Student: The target is an anti-sigma factor antagonist from Actinomycetes: MRIERSTRGTVLVVALRGELDGAVASEVHDELDGLVAGGGGGVALDLGGMTYVSSAGLRFLLLVHHHARRRGVRLALAGVRPDVHEVMAATGFIDAFVVADSVDDAVEALVR

The starting nanobody, numbered sequentially, is: QVQLQESGGGLVQAGGSLRLSCAASGSLSGLVFMGWYRQAPGKEREFVATIFSVGTTFYADSVKGRFTISRDNAKNTVYLQMNSLKPEDTAVYYCAVELKESGRYAFPIEYWGQGTQVTVSS

Tutor: Every structure and effect here is a computed prediction, with nothing measured in a lab.

Student: Weaker or stronger: the binder with Y59L+F107I?

Tutor: Predicted weaker, so the start remains our template. In CDR3, F107 nestles against the target's R74, V98, A109 and L110, whereas isoleucine only grazes R74. Position 59 in CDR2 just brushes the target's R59 either way. Lost packing may matter, but the pair doesn't isolate it.

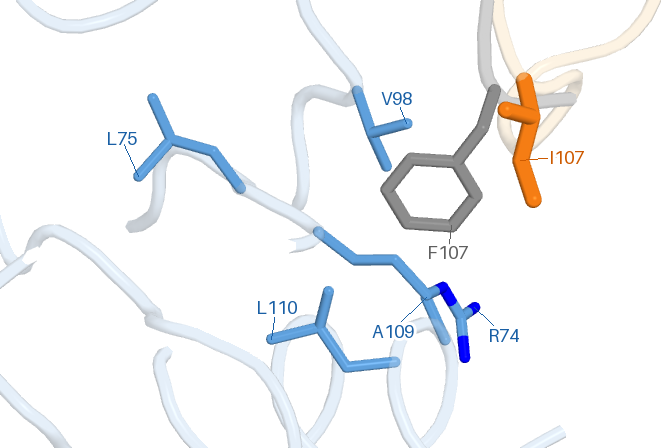
F107I beside target R74, V98, A109 and L110, with the old side chain gray, the new orange and target residues blue. Each close-up shows one of several predicted models, with close polar atoms joined by dashes; the text follows the consensus of the predictions, so the two can differ.

Student: Does S53K leave binding unchanged?

Tutor: No, predicted binding goes up, and this becomes the template. Neither serine nor lysine at this CDR2 position makes a lasting contact with the target, so the contacts don't explain the gain.

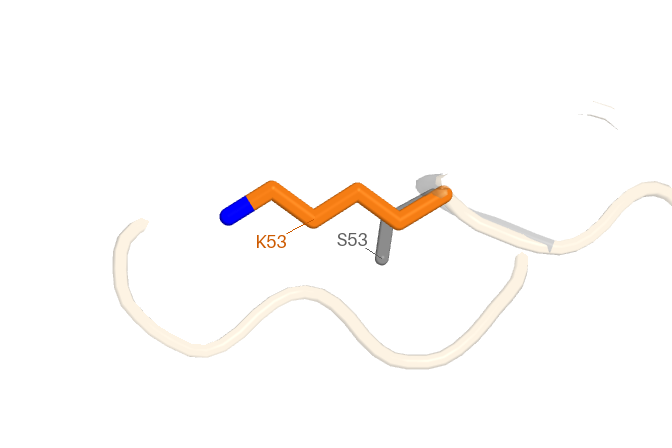
S53K, with no target residue close enough to draw.

Student: Does F52W+E98S improve binding?

Tutor: No, it makes predicted binding far worse, with no reliable pose. In the template, CDR2's F52 rests on target L62, G92 and F93, while CDR3's E98 hydrogen-bonds to target H65 and forms a salt bridge with R69. Tryptophan may crowd its site, and serine lacks the charge. Either could be responsible.

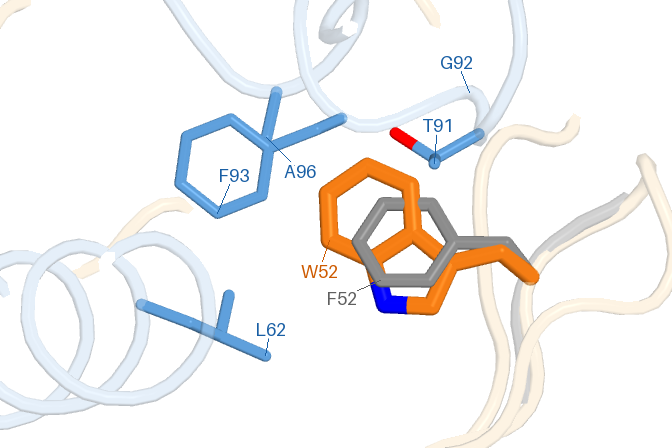
F52W laid onto the template's pose, near target L62, G92 and F93.

Student: Does F52R+R104F reduce binding?

Tutor: Yes, sharply in the prediction, and again the pose is uncertain. Arginine would put a charge on the largely nonpolar patch under F52, and phenylalanine cannot keep the salt bridge between CDR3's R104 and target D101. Their shares can't be separated.

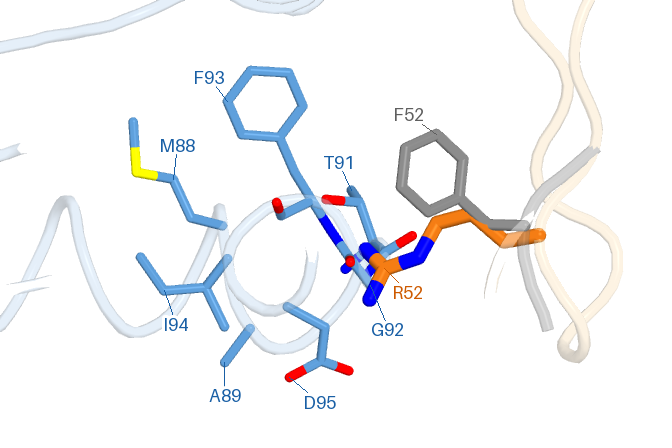
F52R laid onto the template's pose, near target T91, G92, F93 and D95.

Student: Weaker or stronger with F52L+F58N?

Tutor: Weaker, as modelled. Leucine at 52 keeps target G92 and F93 but loses L62. Asparagine at 58, also in CDR2, keeps target R59 and L62 but loses L58. The binder's D61 also gives up its salt bridge to target R59. Smaller side chains probably cover these leucines less well.

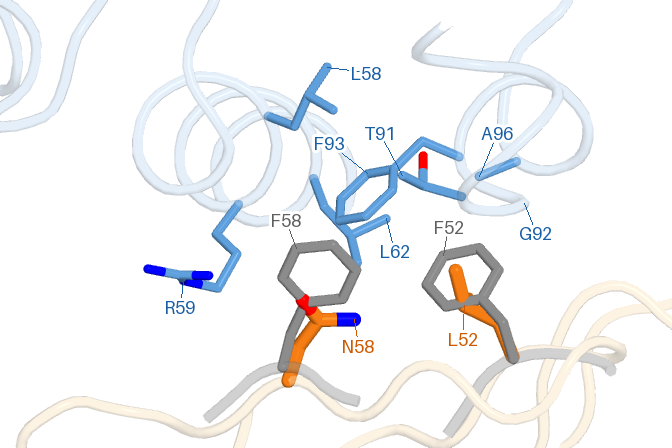
F52L+F58N among target L58, R59, L62, G92 and F93.

Student: Does T56S+F107E leave binding unchanged?

Tutor: No, predicted binding goes down. Serine preserves the packing and backbone hydrogen bond that CDR2's T56 makes with target T91. Glutamate at 107 trades the ring's packing for a salt bridge with target R74. That looks the likelier cost, since a carboxylate suits the nearby nonpolar side chains poorly.

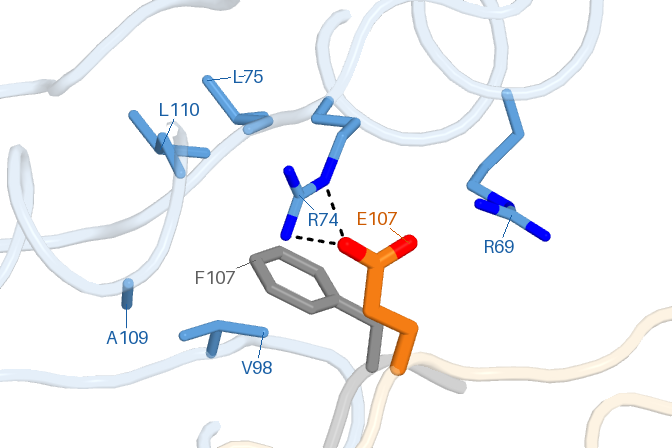
F107E near target R74, V98, A109 and L110.

Student: Does Y105E+E110P improve binding?

Tutor: No, it's predicted to make binding worse. Both lie in CDR3. Position 105 swaps packing on target A109 for a salt bridge with R112. Proline at 110 still touches target R69 but loses the bridge to R70, which the binder's E44 picks up. The new charge pairs apparently don't cover the losses.

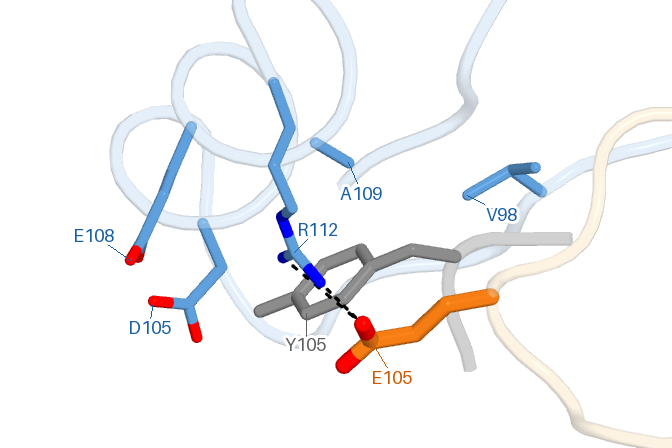
Y105E near target A109 and R112.

Student: Does V32K reduce binding?

Tutor: Yes, predicted binding falls. In CDR1, V32 lies against target D95 and A96. Lysine touches only D95 and forms no salt bridge despite the opposite charge. The binder also loses bridges to target R70 and R71. A compact nonpolar side chain seems to fit better.

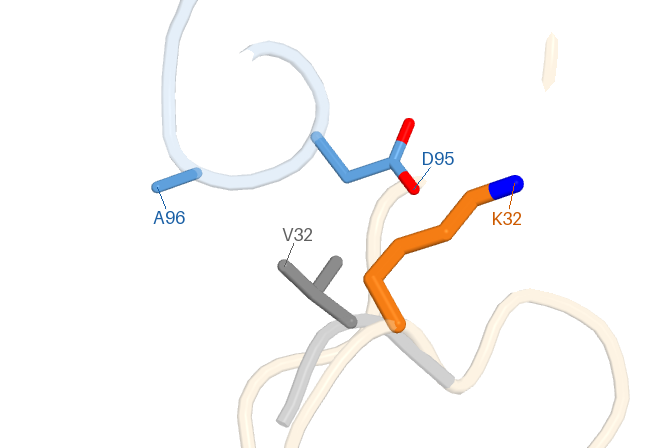
V32K beside target D95 and A96.

Student: Weaker or stronger with F52Y+K100R?

Tutor: Much stronger in the prediction, giving a new template with a shifted pose. Y52 leaves target G92 and F93, packs against L62, H65, H66 and A96, and hydrogen-bonds to H65 and the backbone of H66. In CDR3, R100 keeps lysine's hydrogen bond to the target's F97 backbone and adds one to D95's. The binder's K53 now pairs with target D95, and its framework Y37 and F47 engage target R70. Tyrosine's hydroxyl and arginine's extra donors could both contribute.

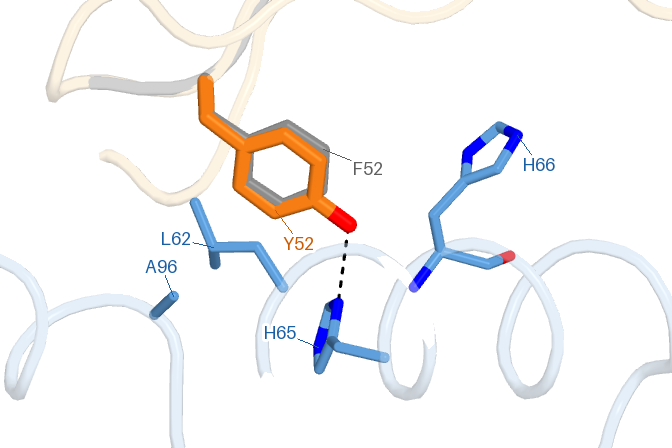
F52Y near target L62, H65, H66 and A96, with the old binder laid onto the new pose.

Student: Does F107I alone leave binding unchanged?

Tutor: Yes, predicted binding is about the same, and the template keeps F107. Isoleucine gives up the packing on target V98, A109 and L110 and merely skims R74 and R112. So the ring seems dispensable in this template, which cautions against blaming it alone for earlier losses.

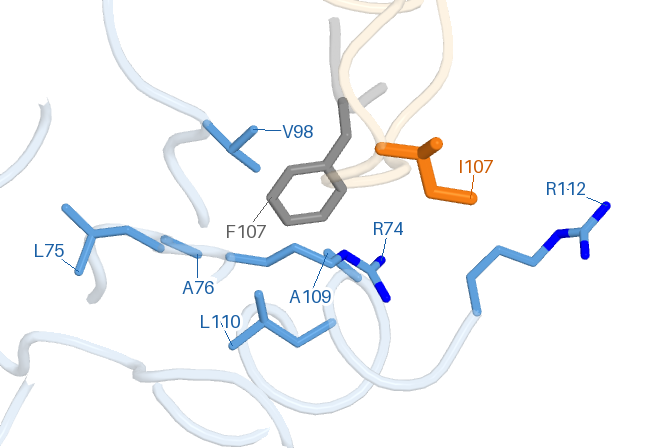
F107I near target R74, V98, A109, L110 and R112.

Student: Does Y52F+F107E improve binding?

Tutor: No, predicted binding is far worse. Without the hydroxyl, residue 52 loses its hydrogen bonds and returns to target L62, G92 and F93. The pose shifts, and the binder's K53 parts from target D95. E107 again trades packing for a bridge to target R74. This suggests the hydroxyl holds the newer pose, though glutamate may share the cost.

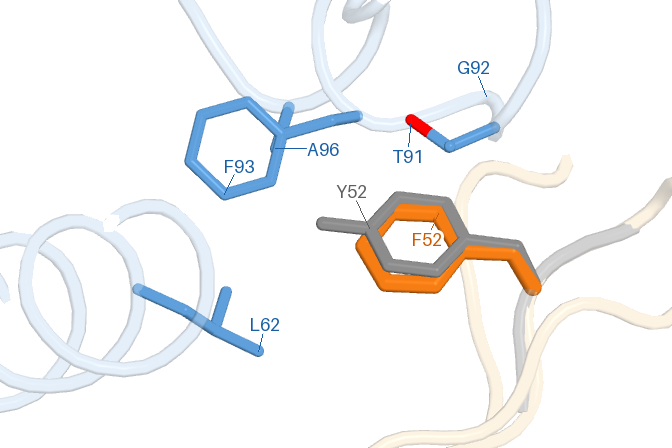
Y52F near target L62, G92 and F93, with the old binder laid onto the new pose.

Student: Does Y52K reduce binding?

Tutor: Yes, greatly, as modelled. Lysine abandons the tyrosine's site for a hydrogen bond to the target's G92 backbone and a salt bridge with D95. The pose moves, and the binder's Y37 and F47 lose target R70. This lone mutation suggests that polar contacts elsewhere can't replace the anchored ring.

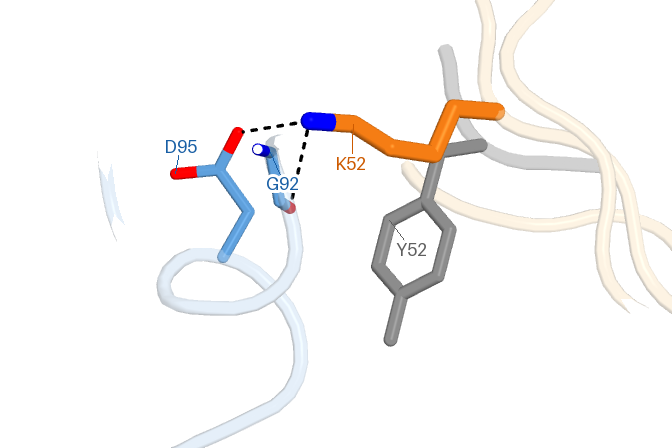
Y52K near target G92 and D95, with the old binder laid onto the new pose.

Student: Weaker or stronger with Y52V?

Tutor: Predicted much weaker. Valine makes no stable target contact, probably being too short to reach the tyrosine's partners, and it has no hydroxyl. The binder's T56 and F58 also lose target L62 and L63, respectively. Nonpolar character alone seems insufficient.

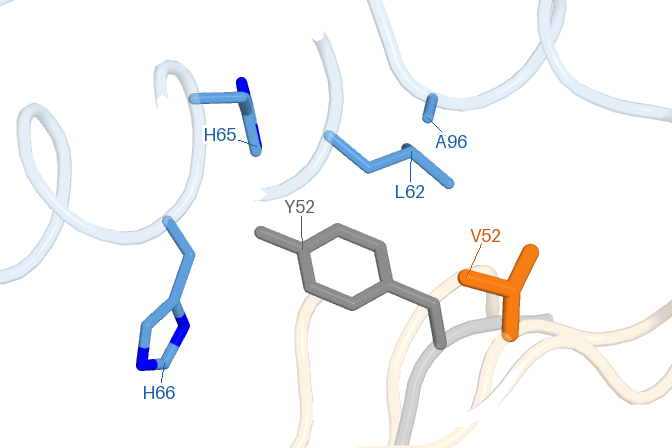
Y52V near target L62, H65, H66 and A96.

Student: Does R104T+Y105L leave binding unchanged?

Tutor: No, predicted binding goes up, making this the template. T104 has no steady contact, surrendering arginine's salt bridges to target D101 and D105. L105 drops tyrosine's hydrogen bonds to those residues but packs on target V98, A100 and A109. The binder's R100 gains packing on target V98, and its F107 on target L75. Perhaps this patch prefers nonpolar contact to polar links, but neither mutation can claim the credit alone.

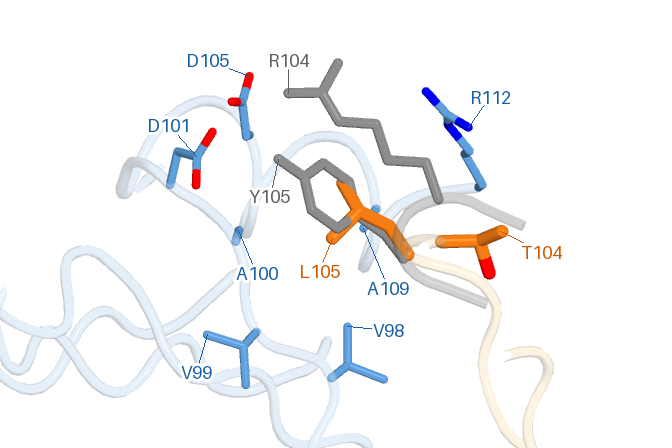
R104T+Y105L near target V98, A100, D101, D105 and A109.

Student: Does K53Y+R100W improve binding?

Tutor: No, it makes predicted binding far worse, leaving no dependable pose. Tyrosine cannot keep K53's salt bridge to target D95, and rigid tryptophan is unlikely to reproduce R100's hydrogen bond to the target's F97 backbone. Lost charge or added bulk at either position could explain it.

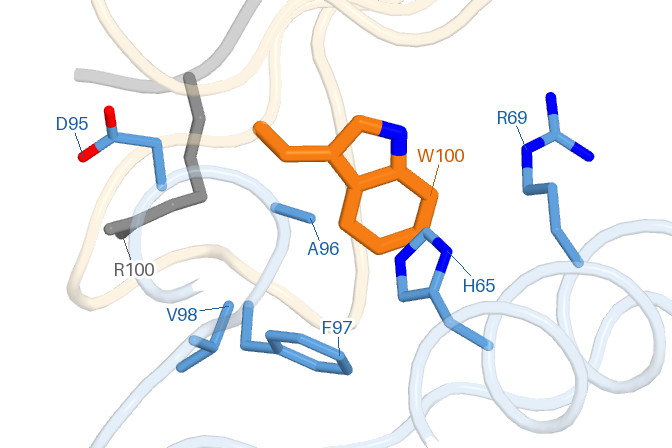
R100W laid onto the template's pose, near target D95, F97 and V98.

Student: Does Y52K+F58H reduce binding?

Tutor: Yes, heavily in the prediction, and the binder can't be placed with confidence. Y52K was already very costly alone. Histidine is more polar than F58, which lies on target L62, L63 and H66, but its own effect is unknown.

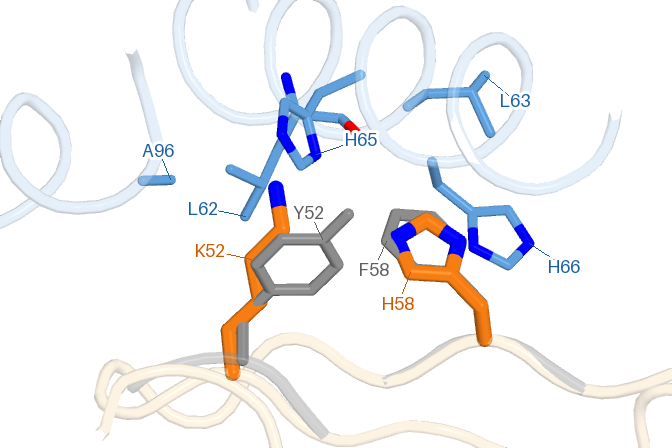
Y52K+F58H laid onto the template's pose, near target L62, L63, H65, H66 and A96.

Student: Which design is best overall?

Tutor: The one carrying F52Y+S53K+K100R+R104T+Y105L, predicted to bind far better than the start, with a confidently modelled interface: QVQLQESGGGLVQAGGSLRLSCAASGSLSGLVFMGWYRQAPGKEREFVATIYKVGTTFYADSVKGRFTISRDNAKNTVYLQMNSLKPEDTAVYYCAVELRESGTLAFPIEYWGQGTQVTVSS

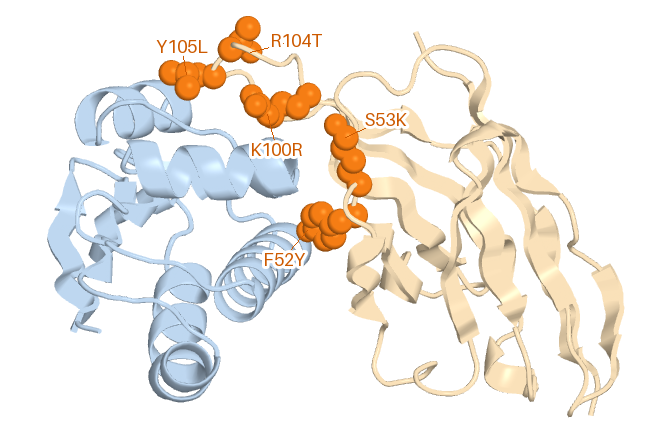
The final complex, target pale blue and binder pale orange, with side chains that differ from the start as orange spheres.

Student: What does this target want from a binder?

Tutor: The predictions most clearly favor tyrosine at binder position 52, packed against the target's L62, H65 and H66 helix and hydrogen-bonded to it. They also favor lysine at 53, facing target D95, and a compact nonpolar residue at 32, against target A96.

With less certainty, since these changed only in pairs, they favor an aromatic at 58 over target L62 and L63, an acid at 98 facing target R69, arginine at 100 reaching the target backbone, and threonine at 104 with leucine at 105, the leucine lying on target V98, A100 and A109. Position 107 tolerates phenylalanine or isoleucine in the later pose.

They argue against lysine or valine at 52, lysine at 32 and, more tentatively, glutamate at 105 or 107. Every variant that traded packing at 52, 105 or 107 for a salt bridge is predicted to bind worse.